# Side-chain swaps in a nanobody against a phage protein

The starting design was a 124-residue nanobody that sat on its target, a phage protein, mainly through CDR3. Both chains are numbered sequentially, without antibody numbering.

Target: MSNLKTYVEVHFGGKQRLLKYDVNSACDLEDHFGKGVPAILNEEQIGFRLCRGFYWAGLKWKEHGLTIQRVGLMLNKEIQEEGKTIMDMMEPVMDALKKSRLLNAPKDEFDEQDAVGNEEEPDEDSEVTPN

Starting nanobody: QVQLQESGGGLVQTGGSLRLSCKASGRSISRYNVAWSRQAPGKQREFVASISRIDGSTYYSGSVKGRFTVSRDNAKETVYLQMNDLKPEDSAVYYCAANRGVYVGRFIELYDYWGRGTQVTVSS

Computed backbone of the complex, before any changes:
Amino acid sequence: MSNLKTYVEVHFGGKQRLLKYDVNSACDLEDHFGKGVPAILNEEQIGFRLCRGFYWAGLKWKEHGLTIQRVGLMLNKEIQEEGKTIMDMMEPVMDALKKSRLLNAPKDEFDEQDAVGNEEEPDEDSEVTPN
Amino acid sequence: QVQLQESGGGLVQTGGSLRLSCKASGRSISRYNVAWSRQAPGKQREFVASISRIDGSTYYSGSVKGRFTVSRDNAKETVYLQMNDLKPEDSAVYYCAANRGVYVGRFIELYDYWGRGTQVTVSS
């Protein structure tokens, strides 16, 4: 794998926590919002519901038994006590989503298996594609 | 890895038009969702428009919808941004970006590959 660290450290609810997205997080988000993760990101209003949902799904891997309502209390602390905006709070979420690679294919430099198992890629290595 | 290069920027008067090009090399542009973003001095980089690699669906920010059109020409390895009815607030460095996954939306942080940008300046 190209990167051992797939989580983001975030100050949330008064302490440092680890935010991570994996397949289970994606399924949690899909259950919560009723649509696929790309659709959630494109269609949901950037606001309290979106932010709370992503923190909930992204913290559960480490914070077992975490409820959406408890995340709401943590988010409230960041906004009302620490003075953060929803946009401030979404930045670590975007960083963690990027690190997860859930919404992206592996980077091109890590697609070496395409040269062996996929006939569509070999021609860019000076090899004519055996179609 | 794919390399992206923007072109077509320049100086244009209010109400004018420009066509930006994002040319891909190294890998075929057909493998990528492509987005345009822009950054004005002192402002955060913002999403402008995108086009899906799968079905060619397009998405636009509210500030450009109806004035800008994104399109794809895979034979030329190029994605275009046609900008009509330009306004001074459209002045910015415009960047194209790409990814191979499922994401084709407004969160520009989720795109893996970026061009170097092209300056668009709209004078009053």

CDR3 covered a hydrophobic patch formed by the target's P38, L41, I46, M94 and L103, while the nanobody's R27 and R100 paired with the target's D108 and D111. All structures and outcomes here were computed, not measured. Each design was compared with the parent sequence, meaning the best one up to that point.

## CDR3 and its flanks

The first swap was R106→E. The arginine had hydrogen-bonded to the backbone of the target's L41 and E44 and lain against I46. With glutamate in place, the binder was predicted to underperform the parent sequence. No reliable pose emerged. Glutamate cannot donate hydrogen bonds to backbone carbonyls, and the target's E43 and E44 probably repelled it.

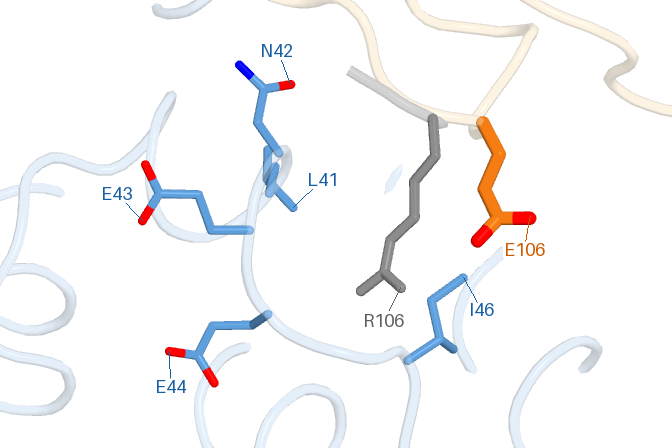
R106→E by the target's L41, E44 and I46, with the old side chain gray, the new one orange and target residues blue. Throughout, dashed lines are the polar contacts of just the one model drawn; the discussion ignores those that don't recur across predictions.

Y113→R replaced a tyrosine that rested on the target's D108 and bonded to its backbone. In terms of predicted binding, this was neither a gain nor a loss. The arginine found no lasting partner, while the nanobody's N99 gained backbone bonds to the target, perhaps compensating.

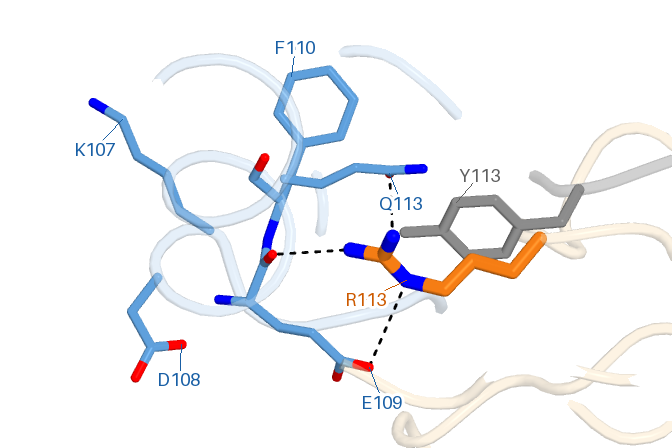
Y113→R near the target's K107, D108 and E109.

The next design combined V102→F, Y103→N, G105→S and D112→A. V102 and Y103 had contacted the target's P38 and L103, G105 had grazed its N42, and D112 had paired with its R101. Together the swaps rendered the binder less potent in the prediction. The pose was uncertain, and no single swap could be blamed, though losing an aromatic ring and a salt bridge plausibly hurt.

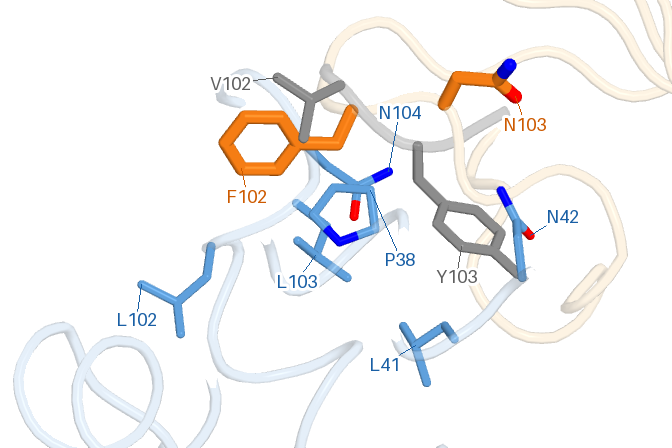
Y103→N and V102→F, laid onto the earlier pose, near the target's P38, L41 and L103.

G26→I, G101→Y, G105→F and E109→Q also came together. G26 had no regular partner, while the others had only brushed the target: G101 at L103 to A105, G105 at N42 and E109 at K98. Edited this way, the binder was expected to bind more strongly, and it became the parent sequence. In a shifted pose, F105 leaned on the target's N42, and Q109 met its M94 and bonded through the backbone to K98. Added surface or a less floppy loop may have helped, but the credit could not be divided.

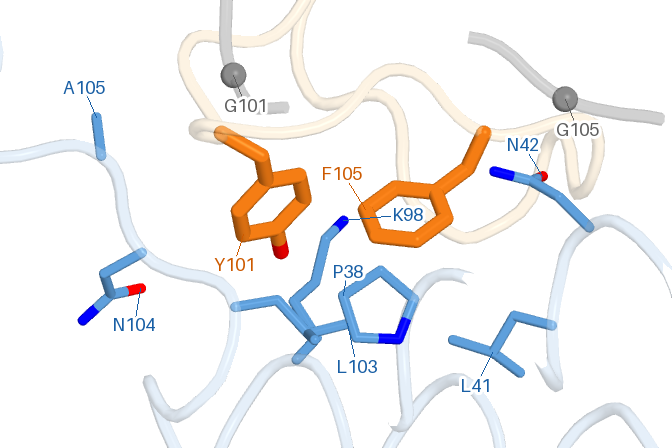
G101→Y and G105→F near the target's N42, L103, N104 and A105.

Y103→T removed a ring that now lay only against the target's P38. The modelled interaction benefited, and the swap was carried forward. Threonine hardly reached P38 or N42, but the binder resettled, bringing its V102 onto P38 and its R100 into a backbone pairing with the target's A105. The smaller side chain may have let the loop seat better.

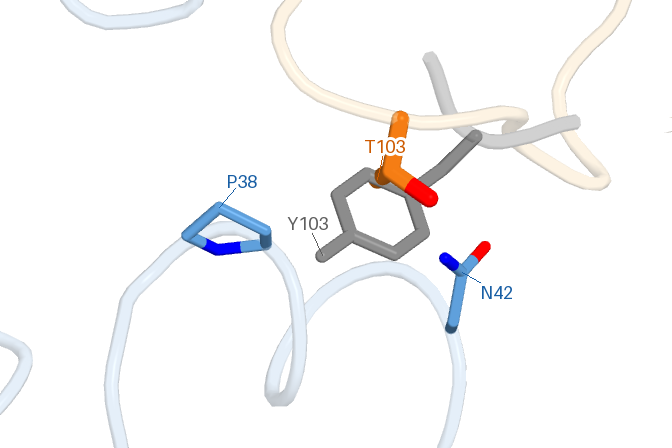
Y103→T beside the target's P38 and N42.

## CDR1 and the hydrophobic patch

N33→D changed a CDR1 residue with no consistent target contact. With aspartate in place, the binder appeared to fall far short of the parent sequence. D33 made no contact either, yet the pose moved and the nanobody's R31 and R100 lost hydrogen bonds to the target. A new charge may have disturbed the support for CDR3.

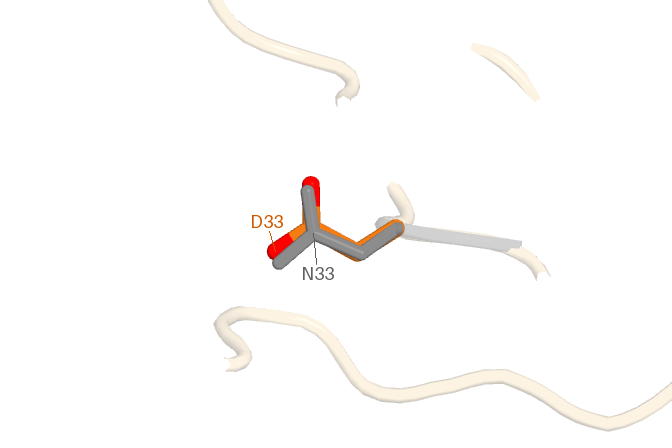
N33→D, with the old binder laid onto the new pose and no target residue close enough to draw.

F105→I replaced a ring that by then covered the target's P38, L41 and L103. For predicted binding, it was a large step backward. Isoleucine kept P38 and L41 but missed L103, as did the nanobody's V102 and L110 in the altered pose. A residue branched so near the backbone may have distorted the loop.

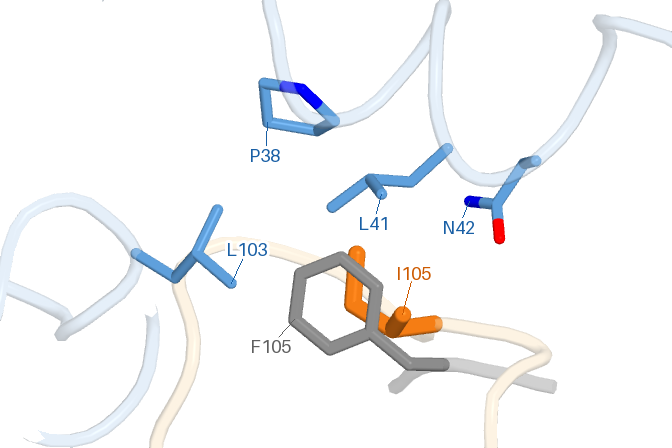
F105→I among the target's P38, L41 and L103.

Q109→Y took away a glutamine that hydrogen-bonded to the target's E91 and lay against M94. The swap rendered the binder much less potent in the model. Tyrosine reached the target's M87 as well, but the E91 bond vanished and the pose shifted, suggesting that the ring fitted this helix face poorly.

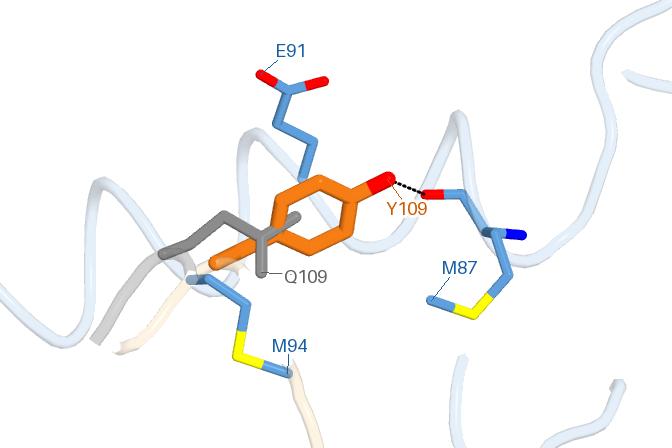
Q109→Y against the target's M87, E91 and M94.

Another design carried I26→V, Y101→F, T103→W and Q109→K. On the target, I26 had touched E119, Y101 had touched L103 and N104, T103 had skimmed P38 and N42, and Q109 had held E91. So edited, the binder was expected to bind less strongly. K109 formed salt bridges with the target's E91 and D95, and W103 covered its P38 and A105, but the nanobody's R100 and V102 lost backbone pairings. The rearrangement may have cost more than the new contacts repaid, with no one swap clearly responsible.

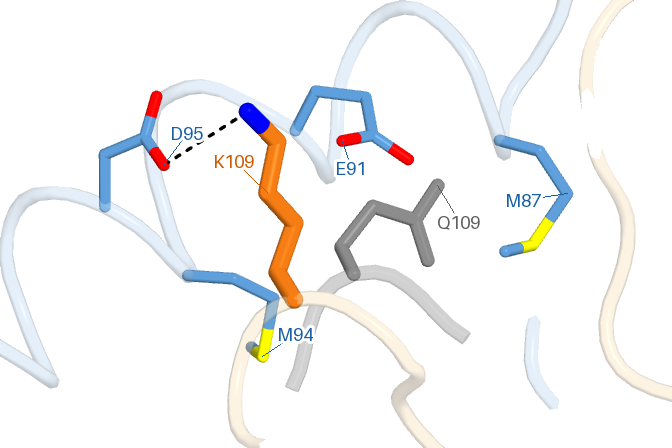
Q109→K near the target's E91, M94 and D95.

F107→Q replaced a ring nestled among the target's L41, I46 and M94. The predicted interaction suffered badly. Glutamine bonded to the L41 backbone, but both it and the neighboring R106 lost touch with the target's I46. A polar amide was probably a poor filler for this greasy site.

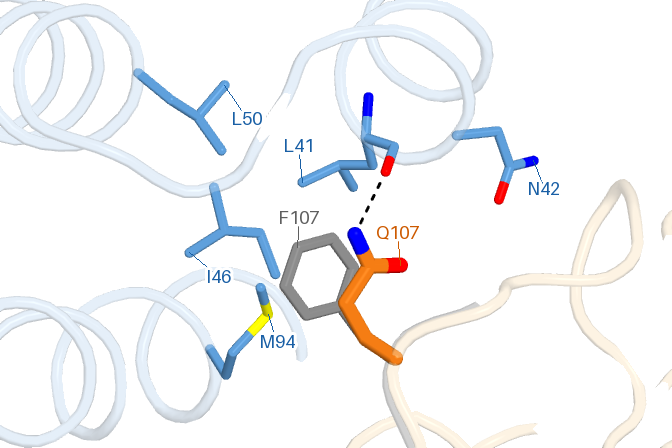
F107→Q among the target's L41, I46 and M94.

F107→L put an aliphatic side chain into that same site. With leucine in place, the binder appeared far weaker than the parent sequence. Leucine touched all three target residues, but the pose shifted. Taken with the glutamine result, this suggested that the site needed the size and flat shape of the ring as well as its hydrophobicity.

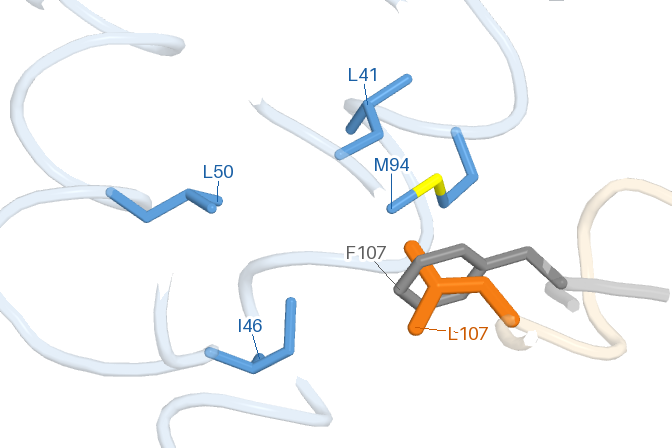
F107→L near the target's L41, I46, L50 and M94.

## CDR2 and CDR1

S52→P altered a CDR2 serine that had no steady hold on the target. In terms of computed binding it was an improvement, and this design became the parent sequence. Proline stayed off the target too, but in the new pose Y101 paired with the backbone of the target's A105 and lay on K107, while T103 settled on P38. Proline may have stiffened CDR2 and repositioned CDR3 indirectly.

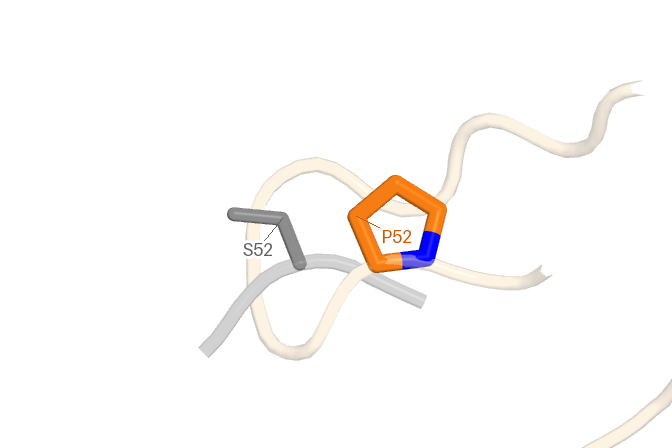
S52→P, with no target residue near enough to draw.

N33→D was then tested on this parent sequence, where the asparagine still made no regular contact. It rendered the binder far less potent in the prediction. The aspartate remained off the target, while Y59, Y101 and T103 lost contacts with the target's N42, K107 and A105, respectively. Two such results pointed to an indirect structural role.

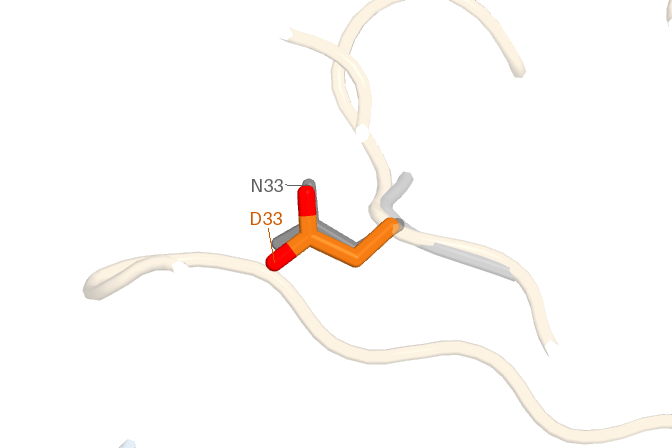
N33→D, with the old binder laid onto the new pose and no target residue in drawing range.

R31→Y replaced an arginine that only grazed the target's D111. After this swap, the binder was expected to bind about as strongly. Tyrosine made no lasting contact, so the position probably contributed little in this pose.

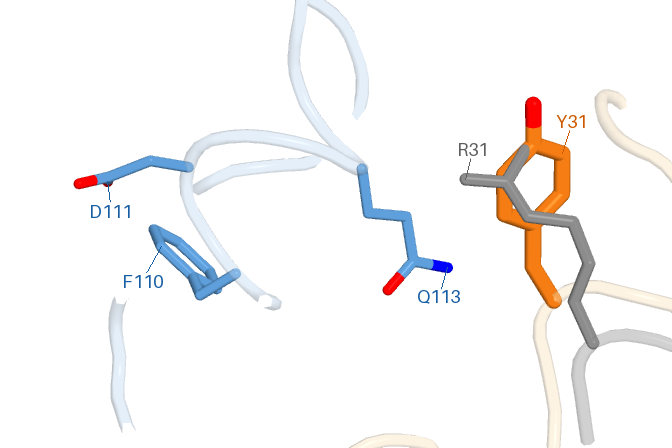
R31→Y near the target's F110, D111 and Q113.

## The core of CDR3

F105→I was also revisited, with the phenylalanine now resting on the target's N42 and bonding to it through the backbone. The modelled interaction suffered heavily. Isoleucine kept both contacts, so they did not explain the drop. The pose moved, however, and Y59 and Y101 lost their holds on the target's N42, A105 backbone and K107, again suggesting an effect on loop shape.

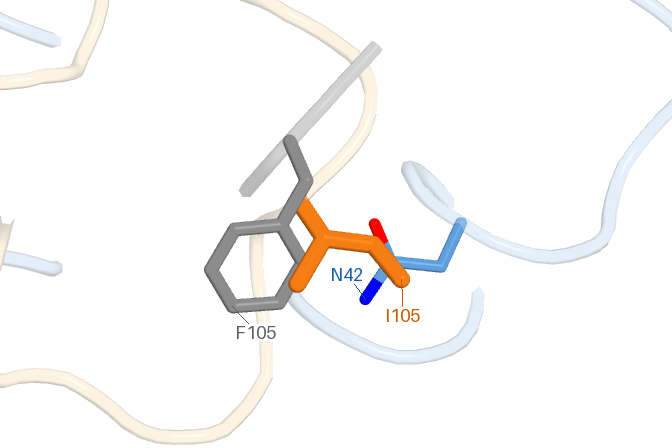
F105→I beside the target's N42.

Y59→G, R100→S, T103→Q and L110→P formed one design. On the target, Y59 had touched N42, R100 had paired with D111 and D114, T103 had bonded to N42 and L103, and L110 had covered M94, K98 and L103. With these swaps in place, the binder was predicted to do far worse than the parent sequence, and no dependable pose was found. Lost charge, lost packing and a proline in CDR3 could each have contributed.

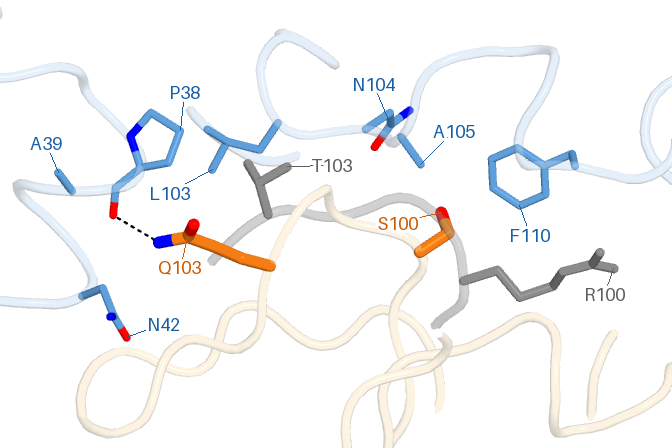
T103→Q and R100→S near the target's P38, N42, L103 and A105.

Y101→G, T103→S, V104→G and F105→R changed a run of CDR3. Y101 had engaged the target's A105, K107 and D111, T103 and V104 its P38 and L103, and F105 its N42. For predicted binding, this was a major step backward. R105 still held N42, but G101 and S103 scarcely reached the target and G104 lost it. Reduced packing and added flexibility were likely causes, though they could not be separated.

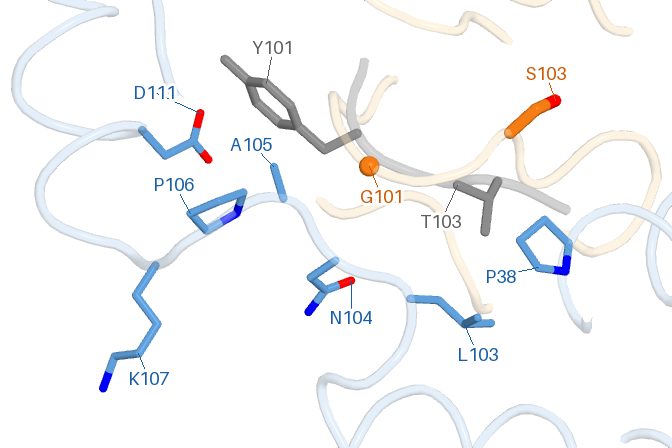
Y101→G and T103→S near the target's P38, L103, A105, K107 and D111.

## What the target wants

The best design overall carried G26→I, S52→P, G101→Y, Y103→T, G105→F and E109→Q. It had a confidently modelled interface and was predicted to bind far better than the start.

Final nanobody: QVQLQESGGGLVQTGGSLRLSCKASIRSISRYNVAWSRQAPGKQREFVASIPRIDGSTYYSGSVKGRFTVSRDNAKETVYLQMNDLKPEDSAVYYCAANRYVTVFRFIQLYDYWGRGTQVTVSS

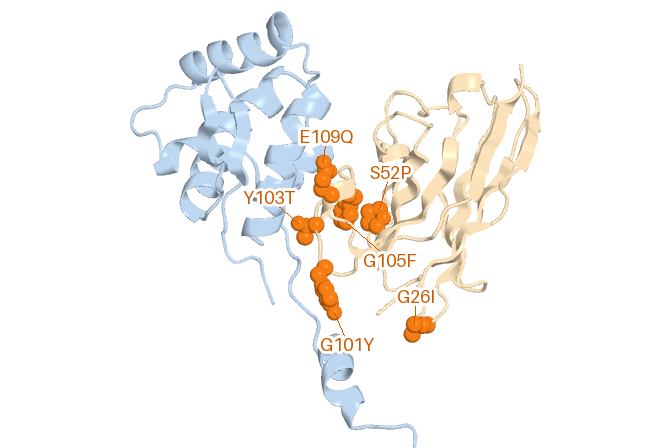
The final complex, with the target pale blue, the binder pale orange and the changed side chains as orange spheres.

The predictions favored a CDR3 that covered the target's hydrophobic patch and hydrogen-bonded along its edges. Single swaps supported phenylalanine at binder position 107, against the target's L41, I46, M90 and M94, and arginine at 106, against the backbone of L41, N42 and E44. They also favored phenylalanine over isoleucine at 105, threonine over tyrosine at 103 and glutamine over tyrosine at 109. Away from the contact surface, the binder did better with proline at 52 and asparagine at 33.

The final model also drew on hydrophobic V104 and L110, aromatic Y59 and Y101, and salt bridges from R100 to the target's D111 and D114 and from D112 to its K98, although none of these was tested alone. Binder positions 31 and 113 each tolerated a swap. The predictions argued against acidic residues at 33 or 106, smaller substitutes for either phenylalanine, and stripping several CDR3 side chains at once.